Interviewer: The target is a bacterial T6SS immunity protein Tdi1 C-terminal domain-containing protein: MTVEGFQLIGQRPMVEAMPAWAPRFPQFDLVFGYSDLGHTFLVNSQSGECAVLHPYRAAAKGYGAFADPAEFADRVLREQGFADHVLRTEHVARIRDLLGPLAPEQVYIATPYPFLGGSEAPDTYDTGELWTFLELVAQAQQLR

The starting antibody Fv is: VH: QVQLQESGPGLVKPSETLSLTCTVSGFLVSRGFWHWVRQAPGKGLEWLGVILNGGSTKYNTPFTSRLTISVDTSKNQFSLKLSSVTAADTAVYYCARFNIMGISHWGQGTLVTVSS VL: EIVLTQSPDFQSVTPKEKVTITCRASQSVFKLLHWYQQKPDQSPKLLIKHATTLESGIPSRFSGSGSGTDFTLTINSLEAEDAATYYCQQNVLWPYTFGQGTKLEIK

Predicted complex (target, then binder):
Amino acid sequence: MTVEGFQLIGQRPMVEAMPAWAPRFPQFDLVFGYSDLGHTFLVNSQSGECAVLHPYRAAAKGYGAFADPAEFADRVLREQGFADHVLRTEHVARIRDLLGPLAPEQVYIATPYPFLGGSEAPDTYDTGELWTFLELVAQAQQLR
Amino acid sequence: QVQLQESGPGLVKPSETLSLTCTVSGFLVSRGFWHWVRQAPGKGLEWLGVILNGGSTKYNTPFTSRLTISVDTSKNQFSLKLSSVTAADTAVYYCARFNIMGISHWGQGTLVTVSS
Amino acid sequence: EIVLTQSPDFQSVTPKEKVTITCRASQSVFKLLHWYQQKPDQSPKLLIKHATTLESGIPSRFSGSGSGTDFTLTINSLEAEDAATYYCQQNVLWPYTFGQGTKLEIK
Repeated sequence: MTVEGFQLIGQRPMVEAMPAWAPRFPQFDLVFGYSDLGHTFLVNSQSGECAVLHPYRAAAKGYGAFADPAEFADRVLREQGFADHVLRTEHVARIRDLLGPLAPEQVYIATPYPFLGGSEAPDTYDTGELWTFLELVAQAQQLR
Repeated sequence: QVQLQESGPGLVKPSETLSLTCTVSGFLVSRGFWHWVRQAPGKGLEWLGVILNGGSTKYNTPFTSRLTISVDTSKNQFSLKLSSVTAADTAVYYCARFNIMGISHWGQGTLVTVSS
Repeated sequence: EIVLTQSPDFQSVTPKEKVTITCRASQSVFKLLHWYQQKPDQSPKLLIKHATTLESGIPSRFSGSGSGTDFTLTINSLEAEDAATYYCQQNVLWPYTFGQGTKLEIK
């Protein structure tokens, strides 16, 4: 069981893994990780520029360029403010106490989604497969 | 693999409490959302409510004063109590697990008749 | 509360014909709309999830379309075993709701 609240994965084309999102953020072409709450970590393969996609806000926040995923994790994902406010590691711990640990490529999903009035109370989460979640939440954000 | 089975009395007197239990196998009741749905004879499906993994509940508006859904993790069961029943509560009652990700598992249903 | 209105309420159909059943939502449910089949004395069975995705084990003659407020279930070549009542269901907001149902009978 990890308490870091994220997983790095082998880089995948966004057009393959998250096709509803790829056209929205054309400055990034690969996804290389995700958080327990369904954020994804994006990179421009040419420049090394990285971003974090926020599924419930339909937005990506850029963090500048990095040499590789390990540097991004050390400089951004493990930074205390990011862990507290984006990964929300204490909030995730409450969810995990109720639902148990996640299997690979599973995430905790707010029900209903926060932008539809969901409270994000720890007992209102369910689990689901990351890539299916990203497709469904994109439809609810009207990204097509 | 996930299986649900309703149990409880098939006959309840008016003004009394209808009480049903759903036994879950193949999945921990503590780790999902668990629903009750009913169907009056010859009528459509009516969602009654849900119990969430932490024990909080959401009830359909007409039932907020009469419906209680609870969970017993030691028996891997969840339950329905509907108070002050009338003939209008005569229905087949289903327990179910479904969610936005497309999970759908239903019990076989149990008929409860409200009659003196 | 999101009201789901199906049409028609009832249809008597001949085998091999194409059948179309509609579901209209009182507000957008995006693609979080599902189709169930219920045969007499049986539990509901999921046919289509997320408006268009066929559930595993369901024959390819069933299909779904739509998003937002207007949805369609299609049976391309009706079989005798398809005699049943069909329901749409949304799970985007509490309370979850079902359409009133569409009963299909075979001539």

All structures and changes in binding here are computed predictions, not laboratory measurements.

The first step is HC R31L + HC S56L. What does it do?

Designer: With the heavy (HC) and light (LC) chains each numbered sequentially, HC Arg31 rests against target Leu99 and HC Ser56 hydrogen-bonds to target Asp123. The pair is predicted to weaken binding greatly. Both leucines reach the same partners, but the hydrogen bond disappears. Replacing a hydroxyl with hydrocarbon beside a carboxylate is probably costly, though the two effects cannot be separated.

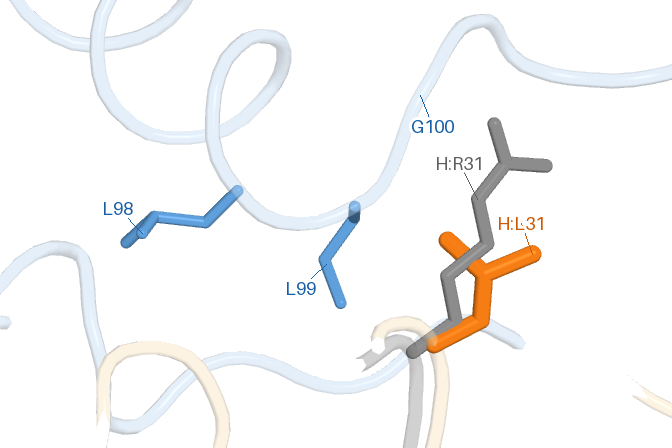
HC R31L beside target Leu98, Leu99 and Gly100, with the old side chain gray, the new one orange and target residues blue. In every panel, a dashed line is a polar contact in that particular model; the text counts only contacts that most of the models share.

Interviewer: What about HC F33Y?

Designer: HC Phe33 lies against target Thr111, Thr124, Tyr125 and Asp126. Tyrosine is predicted to be very damaging. It hydrogen-bonds to the target Thr124 backbone but leaves Asp126, while HC Leu52 loses target Thr124. Accommodating the hydroxyl seems to disturb a close fit.

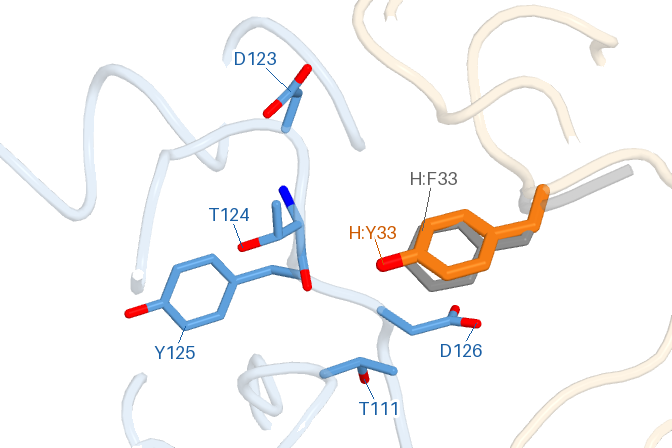
HC F33Y with target Thr111, Thr124, Tyr125 and Asp126.

Interviewer: And LC F30M?

Designer: LC Phe30 touches target Leu116 and Ala140. This variant is predicted to bind far worse. Methionine keeps both partners, so the contacts alone don't explain it. A flexible chain may cover this nonpolar patch less well than a flat ring.

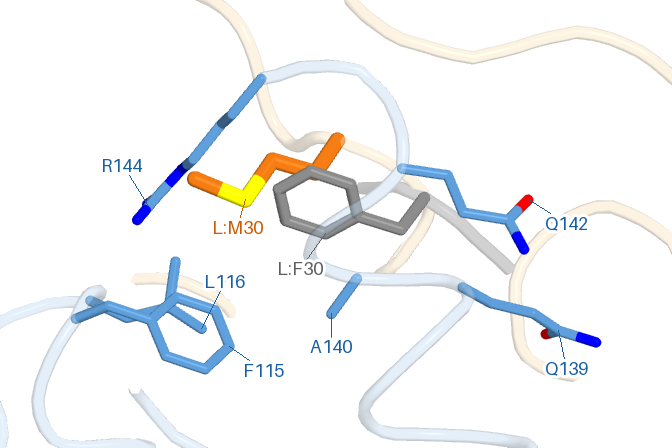
LC F30M near target Leu116, Gln139 and Ala140.

Interviewer: How does HC G54S fare?

Designer: HC Gly54 only grazes target Leu98 and Asp123, yet serine is predicted to weaken binding sharply. It gains a hydrogen bond to target Asp123, but neighbouring HC Asn53 loses target Leu99 and its bond to the Tyr125 backbone. The loop may need glycine to adopt its shape.

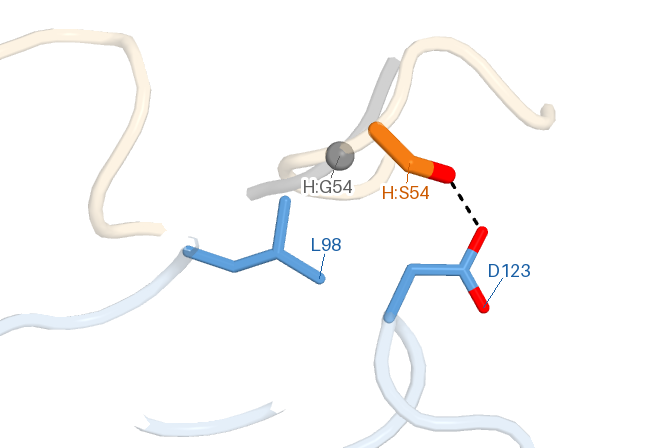
HC G54S beside target Leu98 and Asp123.

Interviewer: What happens with HC N53K?

Designer: HC Asn53 contacts target Leu99 and Asp123 and hydrogen-bonds to the Tyr125 backbone. Much worse binding is predicted. Lysine retains those interactions, but HC Phe33 loses target Asp126 and LC Leu93 loses target Pro112. The longer side chain may shift the wider interface.

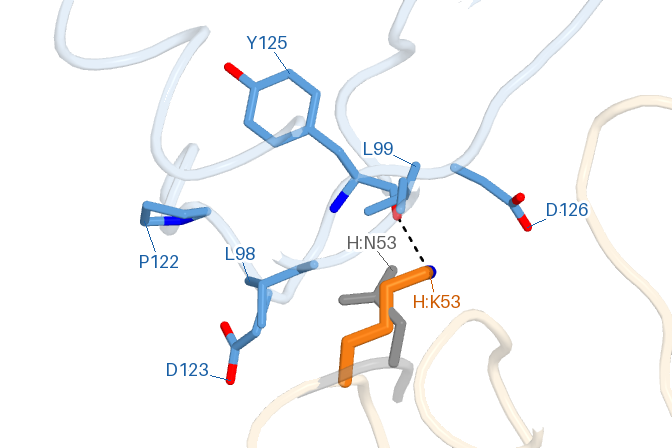
HC N53K among target Leu99, Asp123 and Tyr125.

Interviewer: And LC F30L?

Designer: This again replaces the ring lying on target Leu116 and Ala140, and it is predicted to be highly damaging. Like methionine, leucine keeps both contacts, suggesting that hydrophobicity is not enough without phenylalanine's size or shape.

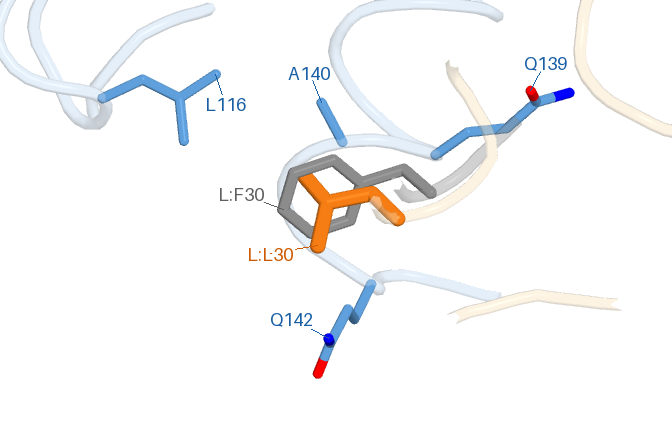
LC F30L with target Leu116, Gln139 and Ala140.

Interviewer: What does LC W94I do?

Designer: LC Trp94 brushes target Thr111 and Pro112. Isoleucine is predicted to weaken binding. It makes no lasting target contact, and LC Leu93, HC Phe33 and HC Leu52 each lose a partner, although LC Phe30 gains target Gln142. The bulky indole may brace the surrounding loops.

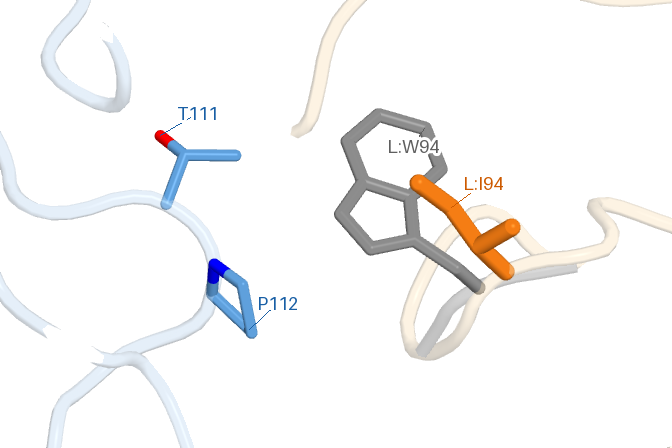
LC W94I near target Thr111 and Pro112.

Interviewer: How about HC L52S + HC M101Y?

Designer: HC Leu52 meets target Asp123 and Thr124, while HC Met101 nestles among target Ile109, Gly128, Thr132 and Leu136. The variant is predicted to bind far worse. Its position on the target is too uncertain to read contacts from. Serine might leave a gap, or tyrosine might crowd the methionine's site.

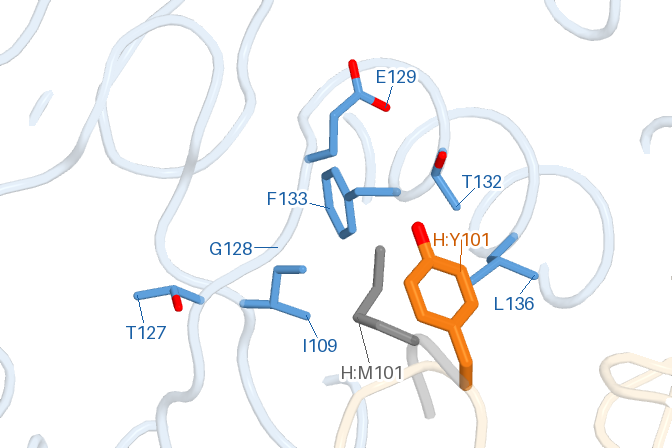
HC M101Y, laid onto the earlier design's pose, among target Ile109, Gly128, Thr132 and Leu136.

Interviewer: And HC I100Y + LC F30H?

Designer: HC Ile100 leans on target Tyr113, and LC Phe30 on target Leu116 and Ala140. Together the substitutions are predicted to weaken binding severely, and no reliable arrangement emerges. Polar histidine may suit that patch poorly, but either change could be responsible.

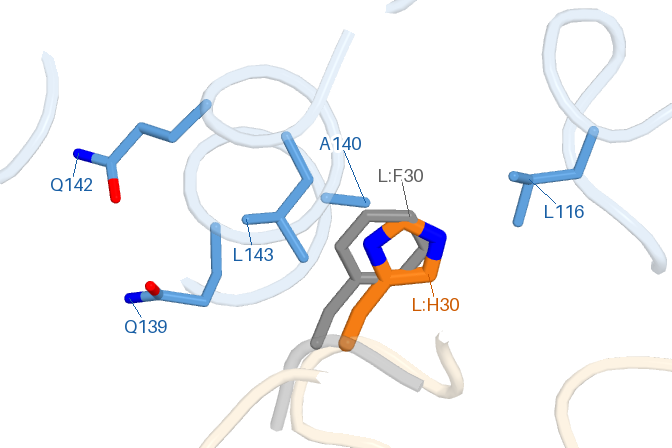
LC F30H near target Leu116, Gln139 and Ala140.

Interviewer: What comes of HC R31L + HC G54V?

Designer: HC Arg31 contacts target Leu99, and HC Gly54 skims target Leu98 and Asp123. This combination is predicted to be very damaging, and the antibody cannot be placed with confidence. That fits the need for glycine suggested by HC G54S, without isolating it.

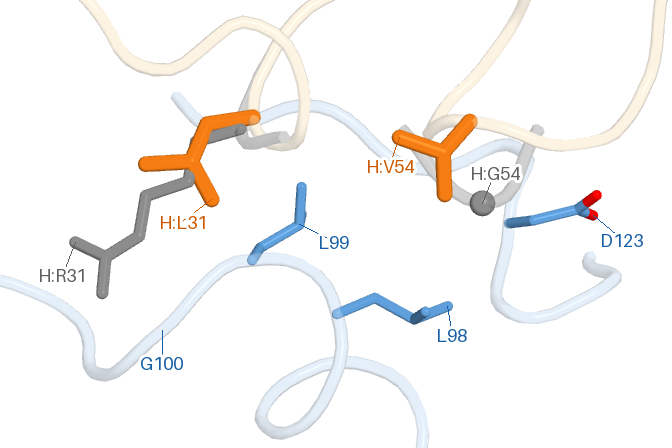
HC R31L + HC G54V with target Leu98, Leu99 and Asp123.

Interviewer: And HC S30L + HC R31V?

Designer: HC Ser30 hardly reaches target Leu98, while HC Arg31 sits on target Leu99. The pair is predicted to be tolerated, with binding about unchanged, so the start remains the working design. HC Leu30 finds no steady partner, HC Val31 keeps target Leu99, and HC Asn53 gains a bond to the target Asp123 backbone. Arginine's charge appears dispensable here.

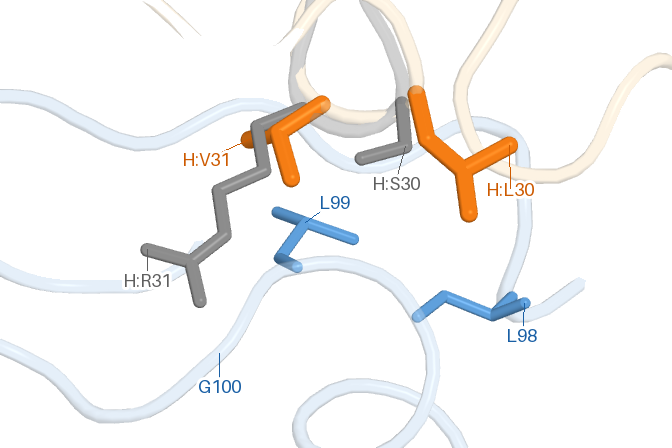
HC S30L + HC R31V beside target Leu98, Leu99 and Gly100.

Interviewer: What about LC K31L?

Designer: LC Lys31 touches target Gln139. Leucine is predicted to strengthen binding and enters the working design. It keeps target Gln139 and adds Leu136, which LC Leu32 and LC His50 also contact. A branched nonpolar side chain probably suits this helix face better than a charged one.

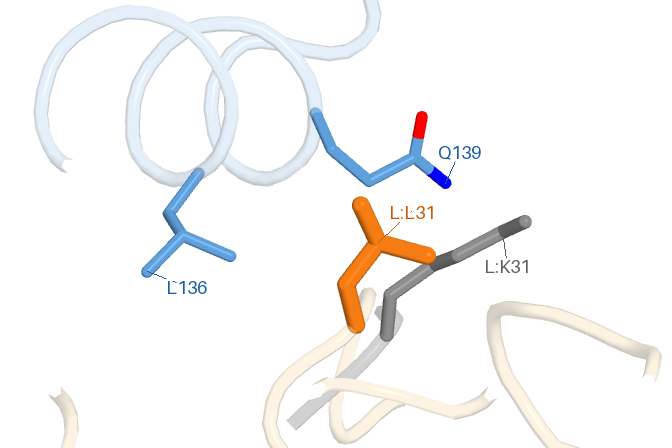
LC K31L with target Leu136 and Gln139.

Interviewer: How does HC R31T + LC Y96W compare with that?

Designer: HC Arg31 still rests on target Leu99, and LC Tyr96 just grazes target Thr111. The variant is predicted to bind better, so both substitutions carry forward. HC Thr31 keeps target Leu99 and hydrogen-bonds to the Leu98 backbone, while LC Trp96 remains marginal. The HC Ser56 backbone gains a bond to target Asp123, though contacts with target Tyr113 and Phe133 drop out. The new bonds may help, or tryptophan may support the loops; neither substitution can take sole credit.

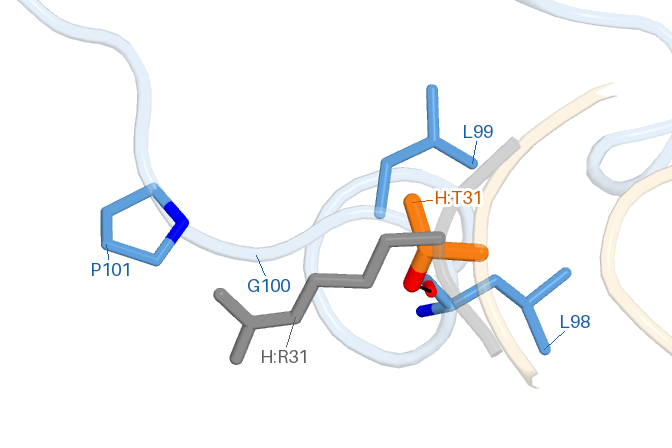
HC R31T beside target Leu98, Leu99 and Gly100.

Interviewer: And HC T31R + HC G55R?

Designer: HC Thr31 holds target Leu98 and Leu99, while HC Gly55 scarcely meets target Asp123. This step is predicted to be advantageous and becomes the working design. The restored HC Arg31 contacts target Leu99 and bonds to its backbone. HC Arg55 lies along target Leu98 and Asp123, plausibly adding surface and favourable charge near the acid, though its share is not isolated.

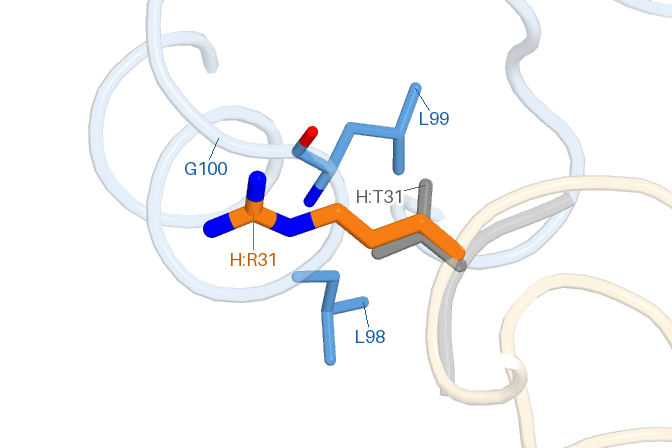
HC T31R with target Leu98, Leu99 and Gly100.

Interviewer: What does HC R97K + HC N99G do?

Designer: HC Arg97, salt-bridged to target Asp126 at the start, now only brushes it, while HC Asn99 hydrogen-bonds to it. Predicted binding is about the same, so the working design stays. HC Lys97 has no steady contact and HC Gly99 very little, but HC Ile100 now touches target Ile109 and bonds to Asp126 through its own backbone, which may compensate.

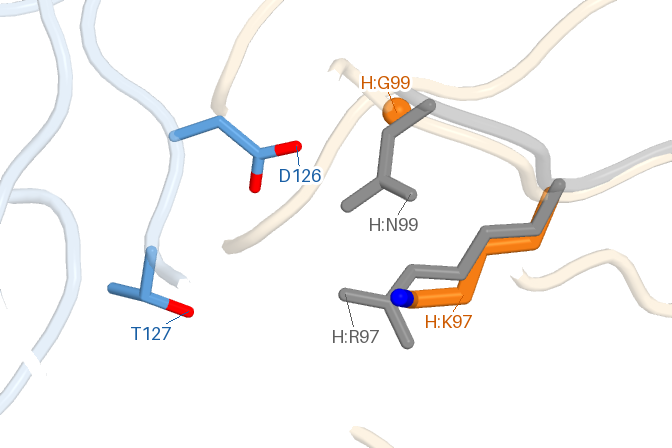
HC R97K + HC N99G near target Asp126 and Thr127.

Interviewer: Which design ranks best overall?

Designer: The one carrying HC G55R + LC K31L + LC Y96W, which has a confidently modelled interface and is predicted to bind far better than the start: VH: QVQLQESGPGLVKPSETLSLTCTVSGFLVSRGFWHWVRQAPGKGLEWLGVILNGRSTKYNTPFTSRLTISVDTSKNQFSLKLSSVTAADTAVYYCARFNIMGISHWGQGTLVTVSS VL: EIVLTQSPDFQSVTPKEKVTITCRASQSVFLLLHWYQQKPDQSPKLLIKHATTLESGIPSRFSGSGSGTDFTLTINSLEAEDAATYYCQQNVLWPWTFGQGTKLEIK

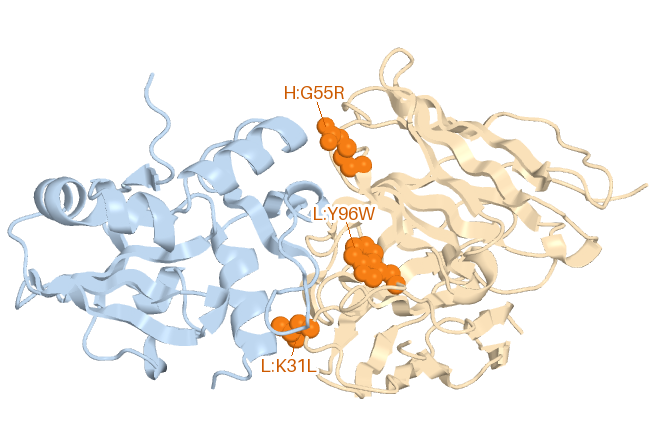
The whole final complex, with the target pale blue, the binder pale orange and side chains that differ from the start as orange spheres.

Interviewer: So what does this target want from a binder?

Designer: The predictions favor nonpolar cover for target Leu116, Leu136 and Ala140, with phenylalanine at LC 30 and leucine at LC 31. Along target Asp123 to Asp126, they favor the plain ring of HC Phe33, a compact hydrogen-bonding HC Asn53, and glycine at HC 54. Near target Pro112, they prefer bulky LC Trp94.

Paired substitutions give less direct support to nonpolar HC Leu52, HC Ile100 and HC Met101, the hydroxyl of HC Ser56, the long, charged HC Arg55, and aromatic LC Trp96. HC 31 appears more permissive, with arginine, threonine and valine all reaching target Leu99.

They argue against aliphatic replacements for LC Phe30 or LC Trp94, tyrosine at HC 33, lysine at HC 53 and a side chain at HC 54. An extra hydrogen bond is not expected to pay if it displaces its neighbours' contacts.